# Editing a nanobody against TusB

The target was TusB, a subunit of a sulfurtransferase complex, from a Gammaproteobacteria bacterium.

Target sequence: MIHLITSENALTDALEWIRADDQVVLAGKALQALHRIPPTSSPVAIFEDDAAFVPSGNYTTLSMDQWLDALEVSPCRTWS

The site spanned a helical surface (Q66, W67, D69, A70, E72, V73), strand residues (I2, Q23, V25, A45, T60, L62) and loop residues (A20, D21, D22, S42, P43, S74). The binder was a 113-residue nanobody, which at first could not be placed confidently on the target.

Starting sequence: QVQLQESGGGLVQPGGSLRLSCAASGTTIFFNTMGWYRQAPGKERELVASIRVSGSTTYAESVEGRFTISRDNVKNTLYLQMNSLKPEDTAMYYCRDENSGSWGQGTQVTVSS

Computed backbone of the complex, before any changes:
């Protein structure tokens, strides 16, 4: 499952539900909380257009094409 | 930087099995099309198997039914399970991230009696 997290408060709610084989994507004001993501074997992803606003760190970038392909085949829960 | 590191190759008798691993860093393989390629001495590198973001797979005709591509999102690792190995499967095997075009260094598989 993919978790799209768009605010800091939404991250607090989502953390109890994220499983080890889930994918985490941060956007919006949730980008300010990147440091709150526990270490995992899979890095956290952010959209490539957002990378200009985020310091270098423990994340990978995701193109819109990759995002759309993933949504076709994986359930996604949005946390706002 | 995308980095791919293959392992699991070796010497095996005909009819044997091996599982190749490709550990990835600098990318999340869940979001990628990933592939296994092989190159025998004096031949061109050829596609063996691929797995798309959807989980859909494609196999070379020569390996279909014997090889299985898979991935582990927790370990960020691509696998190739190779069963019923034949001498003609002898090659250097390479992992590729199709999105970035990055290659691993390769792992040697040798099938001989």
């Amino acid at each position: 499952m993919i978790h799209l997290i768009t605010s800091e408060n939404a991250l607090t709610d989502a953390l109890e539900w994220i499983r080890a084989d889930d994918q985490v994507v941060l956007a919006g004001k949730a980008l300010q909380a990147l440091h709150r993501i526990p270490p995992t074997s899979s890095p956290v992803a952010i959209f490539e257009d957002d990378a200009a606003f985020v310091p270098s760190g423990n994340y990978t970038t995701l193109s819109m094409d990759q995002w759309l392909d993933a949504l076709e085949v994986s359930p996604c829960r949005t946390w706002s | 930087q995308v980095q791919l590191q293959e392992s699991g190759g070796g010497l095996v008798q005909p009819g044997g099995s091996l599982r190749l691993s490709c550990a990835a860093s600098g990318t999340t393989i869940f979001f990628n099309t990933m592939g296994w390629y092989r190159q025998a001495p004096g031949k061109e590198r050829e596609l063996v198997a691929s797995i798309r973001v959807s989980g859909s797979t494609t196999y070379a005709e020569s390996v279909e039914g014997r090889f299985t591509i898979s991935r582990d999102n927790v370990k960020n690792t691509l696998y190739l399970q190779m069963n019923s190995l034949k001498p003609e499967d002898t090659a250097m095997y390479y992992c590729r991230d199709e999105n970035s075009g990055s290659w691993g260094q390769g792992t040697q598989v040798t099938v001989s009696s």

All structures and binding changes were predicted by a model, and none was measured at the bench. Residues are numbered sequentially along each chain, not by an antibody scheme. Each variant was made by editing the best binder so far, called the template, and was compared with it.

## 1. N32Q/S54N

By the model's reckoning, N32Q/S54N was a stronger binder than the starting template. A defined pose appeared, in which Q32 in CDR1 hydrogen-bonded to target Q66, while N54 in CDR2 lay against target E72 and hydrogen-bonded to it. Amides suit these polar helix residues, though neither edit could be credited separately. This variant became the template.

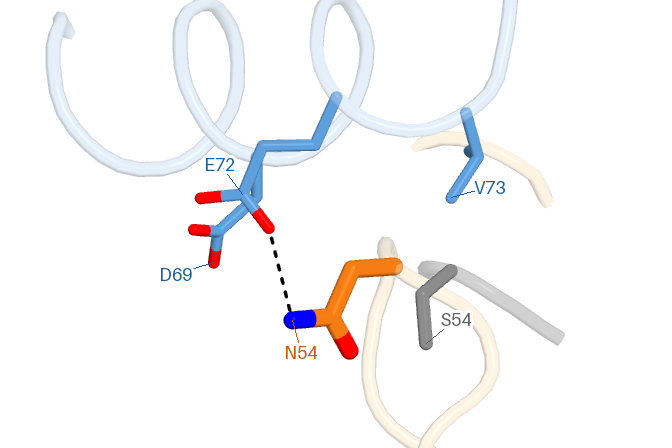
S54N beside target D69, E72 and V73, with the old side chain in gray, the new one in orange and target residues in blue. Each close-up shows one of several predicted models, with close polar atoms joined by dashes; only those that persist from model to model count as bonds in the text.

## 2. G26D/N99F

G26D/N99F seemed to hurt predicted binding badly. In the template, G26 in CDR1 only grazed target P43, and N99 in CDR3 only grazed target Q66. With a carboxylate and a bulky ring in their places, no reliable pose remained. Such light contacts did not explain so large a loss, and both edits were dropped.

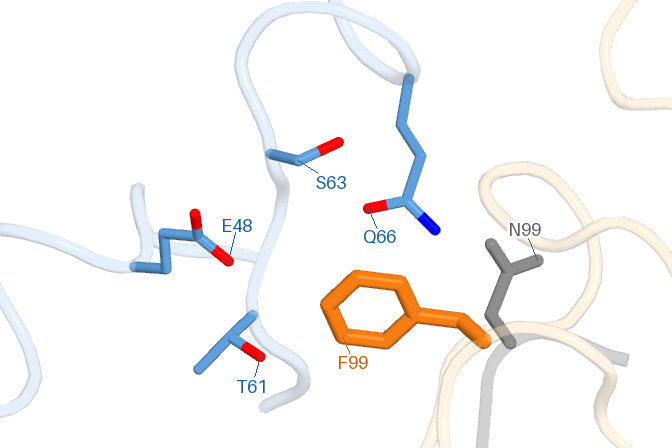
N99F with target E48, T61, S63 and Q66.

## 3. G26S/T28Y

The modelled grip of G26S/T28Y neither tightened nor loosened appreciably. S26 brushed target P43 and T60. In CDR1, Y28 kept threonine's hydrogen bond to the target P43 backbone, also bonded to the V24 backbone, and rested on Q23 and V44. The extra contact brought no clear benefit, so the template stayed.

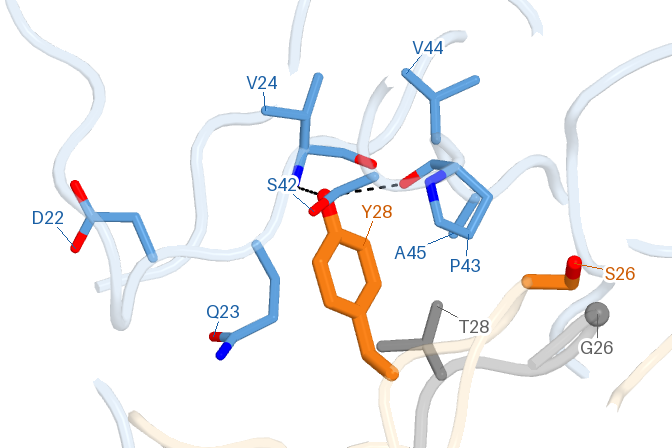
T28Y/G26S with target D22 to V24 and S42 to A45.

## 4. V53N

In summary, V53N was a predicted improvement. In CDR2, valine had rested against target D69 and A70. Asparagine stayed against D69 and added a hydrogen bond to the target Q66 backbone. That bond may have outweighed losses elsewhere: binder T28 released the target P43 backbone, and binder F30 left target A70 and V73. The edit was kept.

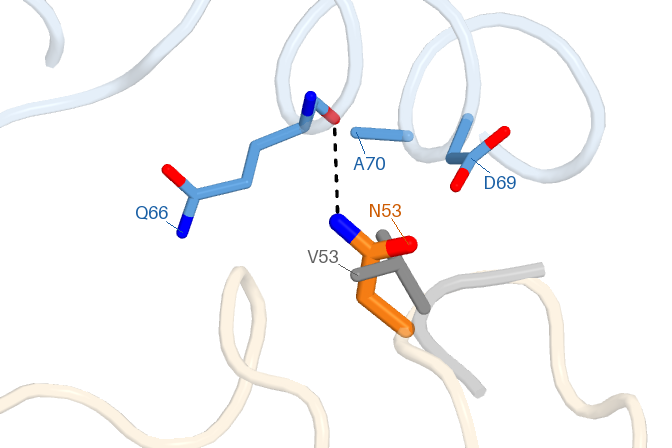
V53N with target Q66, D69 and A70.

## 5. G26L

With G26L, the computed interaction gained strength over the template. Glycine had skimmed target P43 and N58, whereas leucine made no lasting target contact, so its own contacts did not explain the gain. Binder N54 settled against target E72, perhaps an indirect effect of replacing a flexible glycine in CDR1. L26 was carried forward.

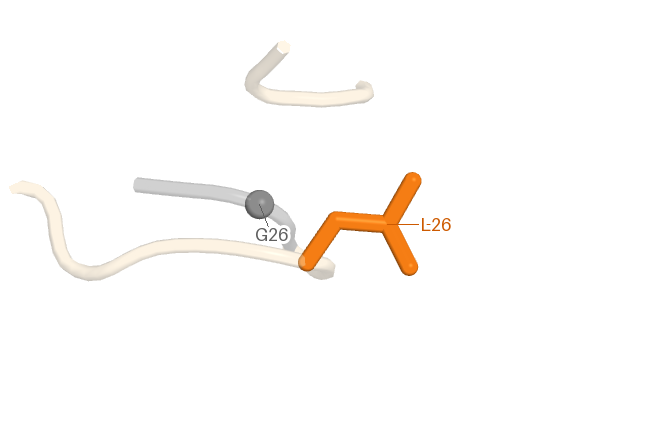
G26L, with the old binder laid onto the new pose and no target residue near enough to draw.

## 6. F31T

The model rated F31T a far weaker binder than the template. The F31 ring in CDR1 had nestled among target Q23, V25, L62 and A70, while its backbone hydrogen-bonded to Q66. With threonine, the binder could not be placed reliably. A small polar side chain probably could not cover this largely hydrophobic patch. F31 stayed.

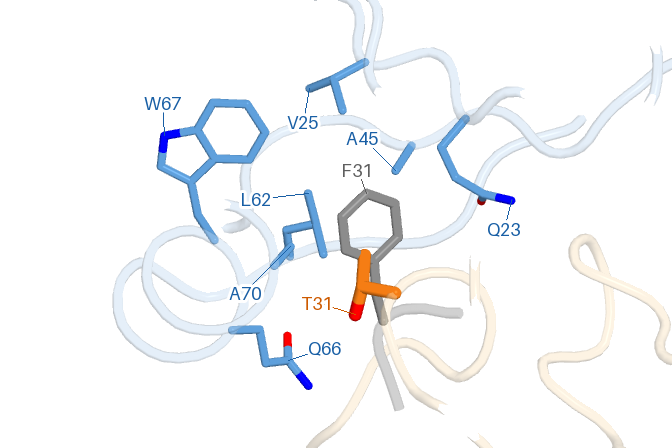
F31T among target Q23, V25, A45, L62, Q66, W67 and A70.

## 7. F30R/N53L

F30R/N53L appeared to do great harm to modelled binding. F30 in CDR1 had leaned on target I2 and Q23, and N53 had bonded to the target Q66 backbone. The variant had no dependable pose and was discarded. Either a charge beside nonpolar I2 or the loss of the amide could have been responsible.

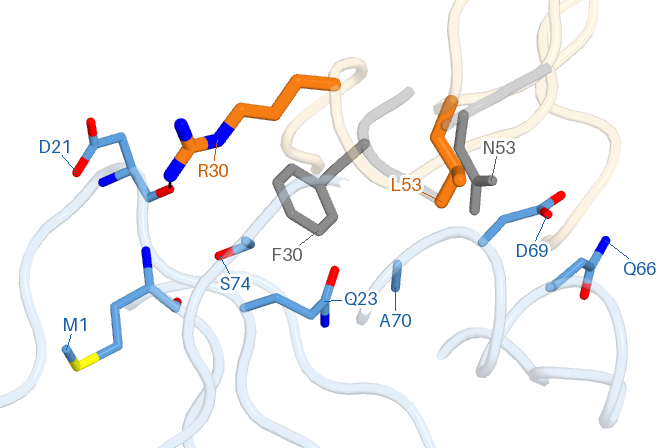
N53L/F30R with target residues including D21, Q23, Q66, D69 and A70.

## 8. T27R/F30G

The predicted grip of T27R/F30G loosened sharply. Where T27 in CDR1 had hardly reached the target, R27 lay on target Y59 and bonded to the G57 and Y59 backbones. However, G30 lost target I2 and only grazed Q23. The pose shifted, and binder N53 and N54 lost their packing against target D69 and E72. The new bonds apparently could not compensate, and the template stood.

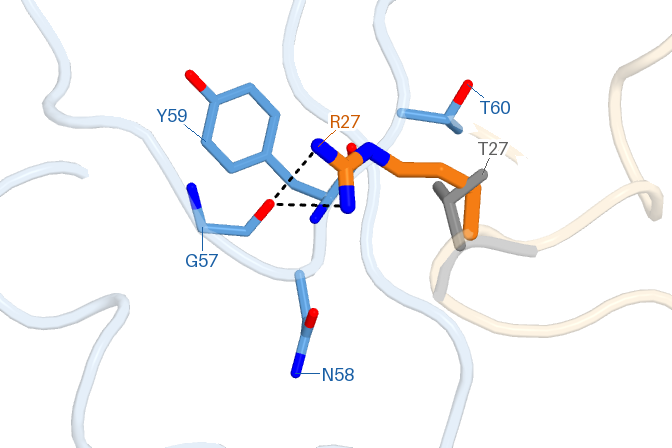
T27R with target G57 to T60, the old binder laid onto the new pose.

## 9. T27I/N54F

T27I/N54F amounted to a major predicted setback. T27 had made only glancing contact, but N54 had hydrogen-bonded to target D69 and E72. Phenylalanine cannot donate such bonds to carboxylates, which may explain why no convincing pose emerged, although T27I could have contributed. Neither edit was kept.

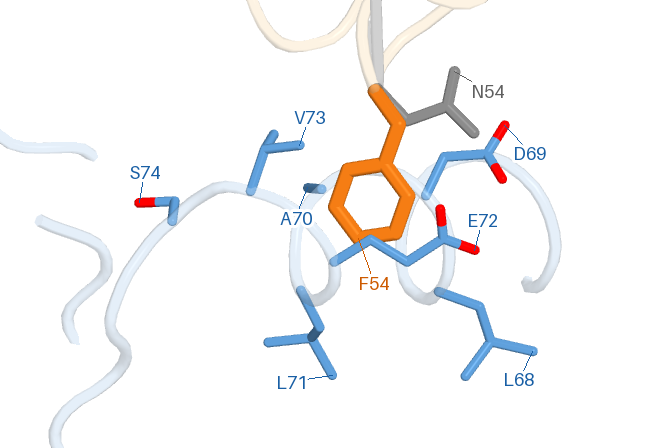
N54F with target L68 to S74, the variant laid onto the earlier design's pose.

## 10. F31Y/Q32R

With F31Y/Q32R, the modelled interaction lost much of the template's strength. F31 had occupied the patch around target V25 and L62, and Q32 had bonded to target Q66; afterwards the pose was uncertain. A hydroxyl may have been costly to bury, or arginine too long for glutamine's place. The pair was set aside.

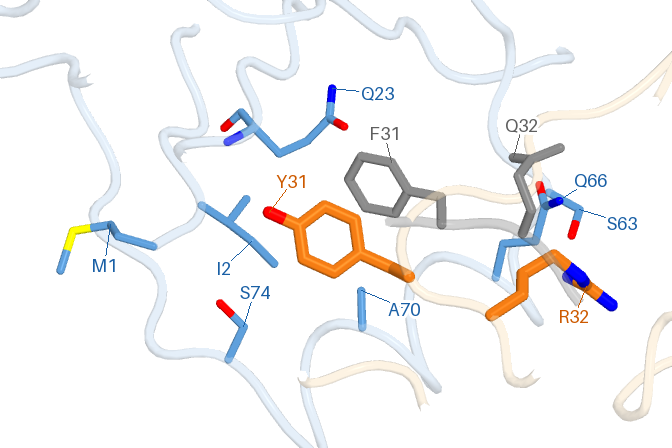
F31Y/Q32R with target residues including I2, Q23, Q66 and A70.

## 11. N53D

By the model's estimate, N53D bound far more weakly than the template. Asparagine had bonded to the target Q66 backbone while lying against D69. Aspartate has nearly the same shape, yet gave no trustworthy pose. The likely reasons were the missing hydrogen-bond donor and a negative charge beside target D69. N53 was retained.

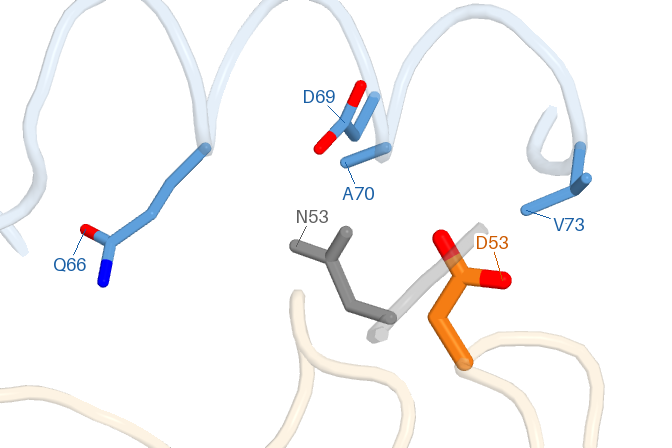
N53D with target Q66, D69, A70 and V73.

## 12. N53I/N54S

N53I/N54S seemed to hurt computed binding. I53 spread over target D69, A70 and V73 but lacked the bond to the Q66 backbone. S54 merely brushed target V73, giving up asparagine's bonds to D69 and E72. Added nonpolar contact apparently did not replace these polar links, and the template was unchanged.

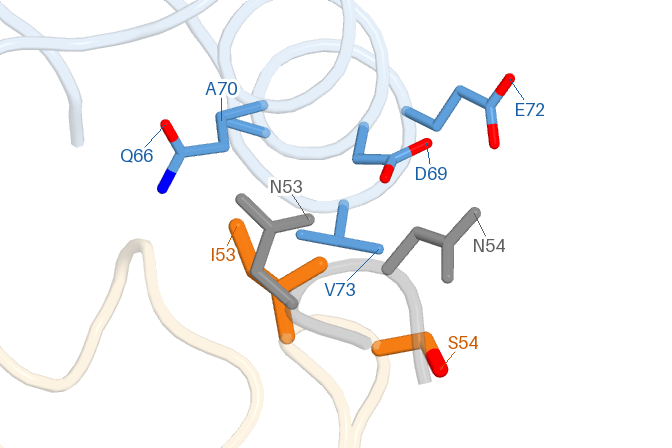
N53I/N54S with target Q66, D69, A70, E72 and V73.

## 13. T27K

With T27K, the predicted grip loosened greatly. Threonine had only skimmed target P43 and T60, yet lysine left the binder without a clear pose. The old contacts did not account for this, though a long, positive side chain may be unwelcome here. The edit was dropped.

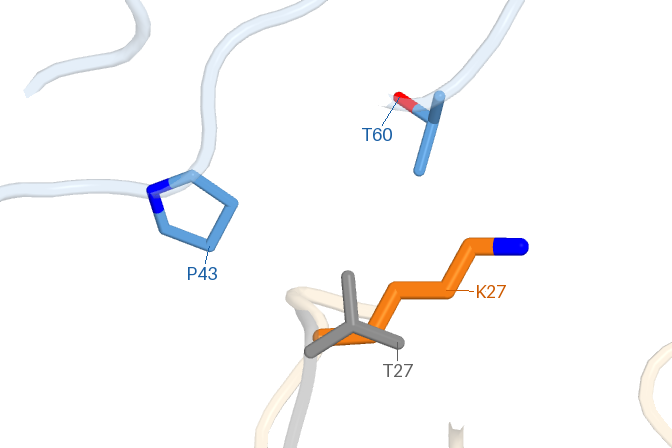
T27K with target P43 and T60, the variant laid onto the earlier design's pose.

## 14. T28Q/N54W

For T28Q/N54W, the prediction was a severe setback. T28 had rested on target P43, and N54 had bonded to target D69 and E72. The variant could not be positioned with confidence and was rejected. As with N54F, a large ring may have suited the acidic pair poorly, but again a second edit clouded the cause.

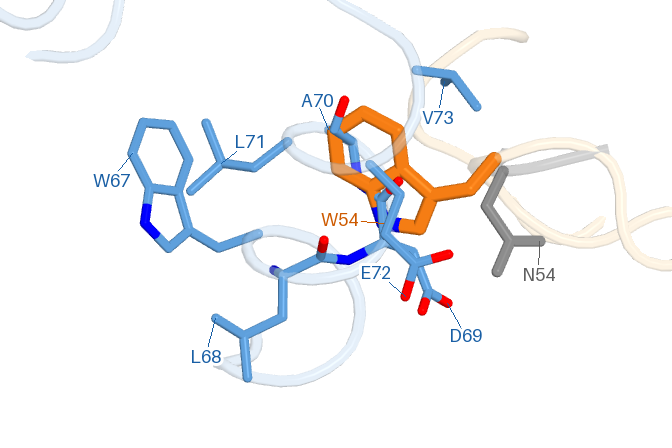
N54W with target W67 to V73, the variant laid onto the earlier design's pose.

## 15. N53T/N54S

The computed interaction of N53T/N54S lost considerable strength against the template. T53 sat on target A70 and S54 grazed V73, without the asparagines' hydrogen bonds to the helix. New contacts elsewhere, including a bond from binder T27 to target T60, apparently did not make up for them. Both asparagines stayed.

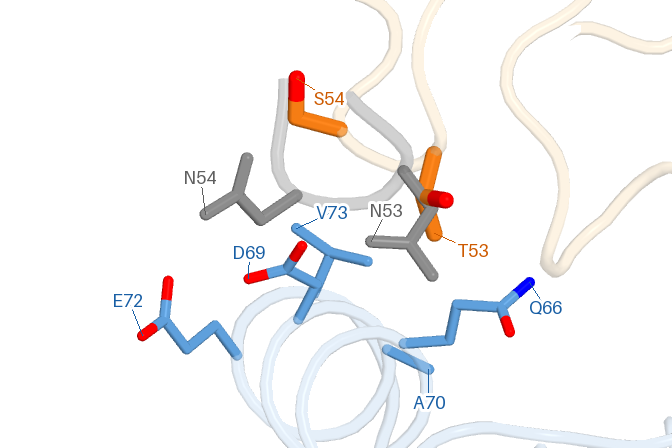
N53T/N54S with target Q66, D69, A70, E72 and V73.

## 16. T27D/T28K

The model judged T27D/T28K a stronger binder than the template. D27 took over the contact with target P43 that T28 had made, while K28 hydrogen-bonded to the backbone of target A20 and D22. Lysine's reach and positive charge plausibly suited this acidic loop, although the edits were not tested apart. Binder N54 lost its packing against target E72. This variant became the template.

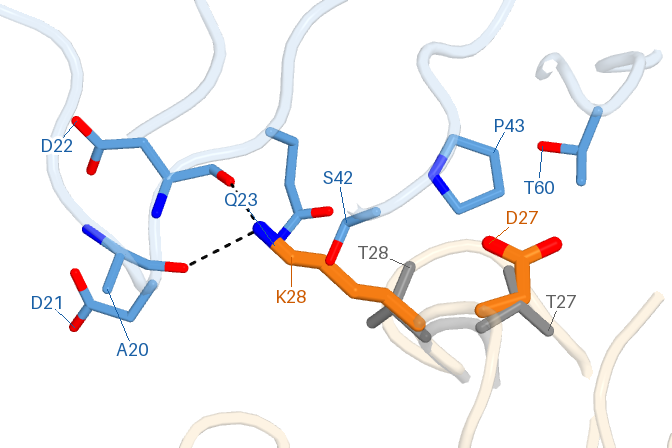
T28K/T27D with target A20 to Q23, S42, P43 and T60.

## 17. F30Y

F30Y looked very damaging to predicted binding. Phenylalanine had fitted against target I2, Q23 and S74, whereas tyrosine yielded no reliable pose. Since only a hydroxyl was added, the spot may have lacked room or a polar partner at the ring's tip. F30 was kept.

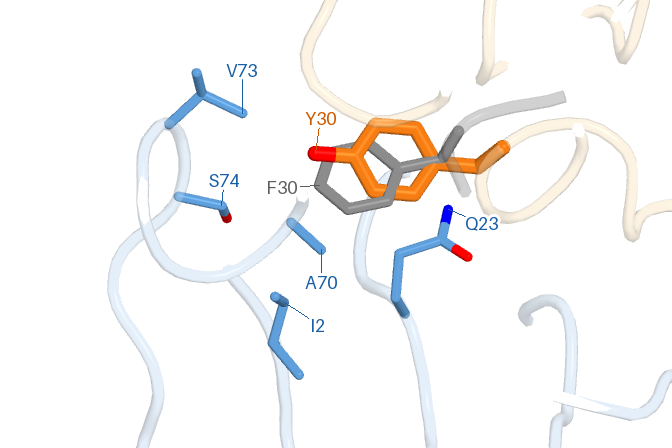
F30Y with target I2, Q23, A70, V73 and S74.

## 18. F30I

The modelled grip of F30I slackened greatly. Isoleucine still met target I2 and Q23 but no longer S74, and binder N99 lost its hydrogen bond and packing with target Q66. Despite gains elsewhere, such as binder F31 against target W67, hydrophobicity alone seemed insufficient without the ring's shape and reach. The template stood.

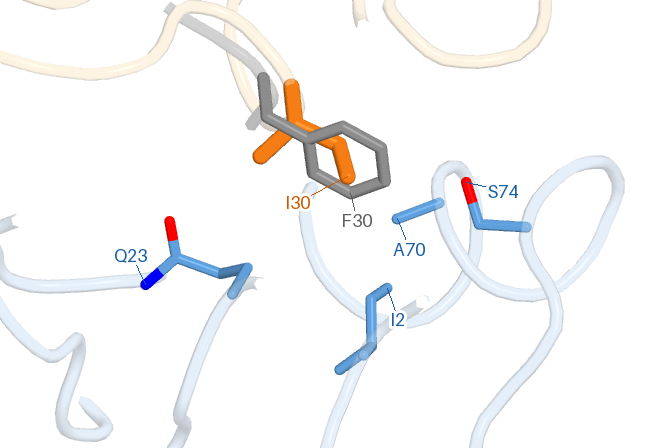
F30I with target I2, Q23, A70 and S74.

## 19. D27T/Q32T

In summary, D27T/Q32T was a large predicted setback. T27 only brushed target P43, where aspartate had fitted closely, and T32 lost glutamine's hydrogen bond to target Q66, perhaps being too short. Binder K28 also released the target A20 backbone. Either edit could have driven the loss, and neither was kept.

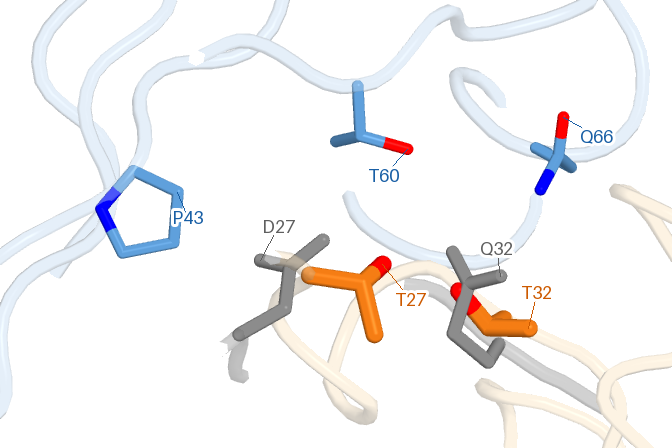
D27T/Q32T with target P43, T60 and Q66.

## The final design

The best design was variant 16, carrying G26L/T27D/T28K/N32Q/V53N/S54N. It was predicted to bind far better than the start, with a confidently modelled interface.

Final sequence: QVQLQESGGGLVQPGGSLRLSCAASLDKIFFQTMGWYRQAPGKERELVASIRNNGSTTYAESVEGRFTISRDNVKNTLYLQMNSLKPEDTAMYYCRDENSGSWGQGTQVTVSS

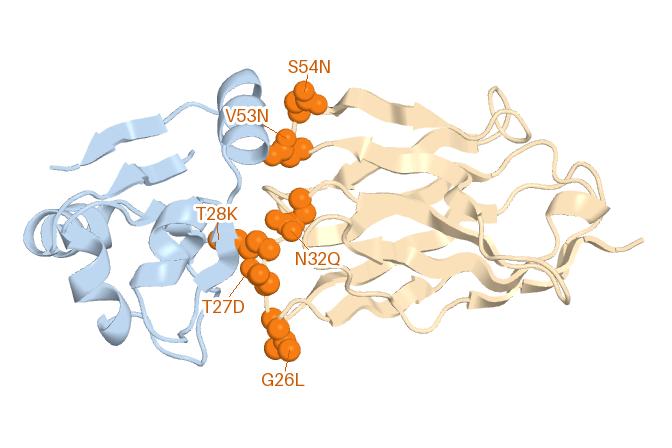
The whole final complex, with the target in pale blue, the binder in pale orange and side chains that differ from the start as orange spheres.

## What TusB wants from a binder

The predictions favored phenylalanines at binder positions 30 and 31, with F30 against target I2, Q23 and S74, and F31 among target Q23, V25, A45, L62 and A70. Along the target helix they favored neutral amides: binder Q32, N53 and N99 hydrogen-bonded to target Q66, and binder N54 to target E72. Binder R52, never edited, formed a salt bridge with target D69. Earlier in CDR1, leucine was preferred to glycine at 26, for unclear reasons, and the D27/K28 pair engaged target P43 and the loop from A20 to D22.

The clearest things to avoid, each shown by a single edit, were lysine at 27, tyrosine or isoleucine at 30, threonine at 31 and aspartate at 53. Aromatics or serine at 54 also fared poorly, though always alongside another edit. Extra contact alone did not ensure a gain: the predictions favored designs that kept both phenylalanines in place together with the hydrogen bonds to the helix.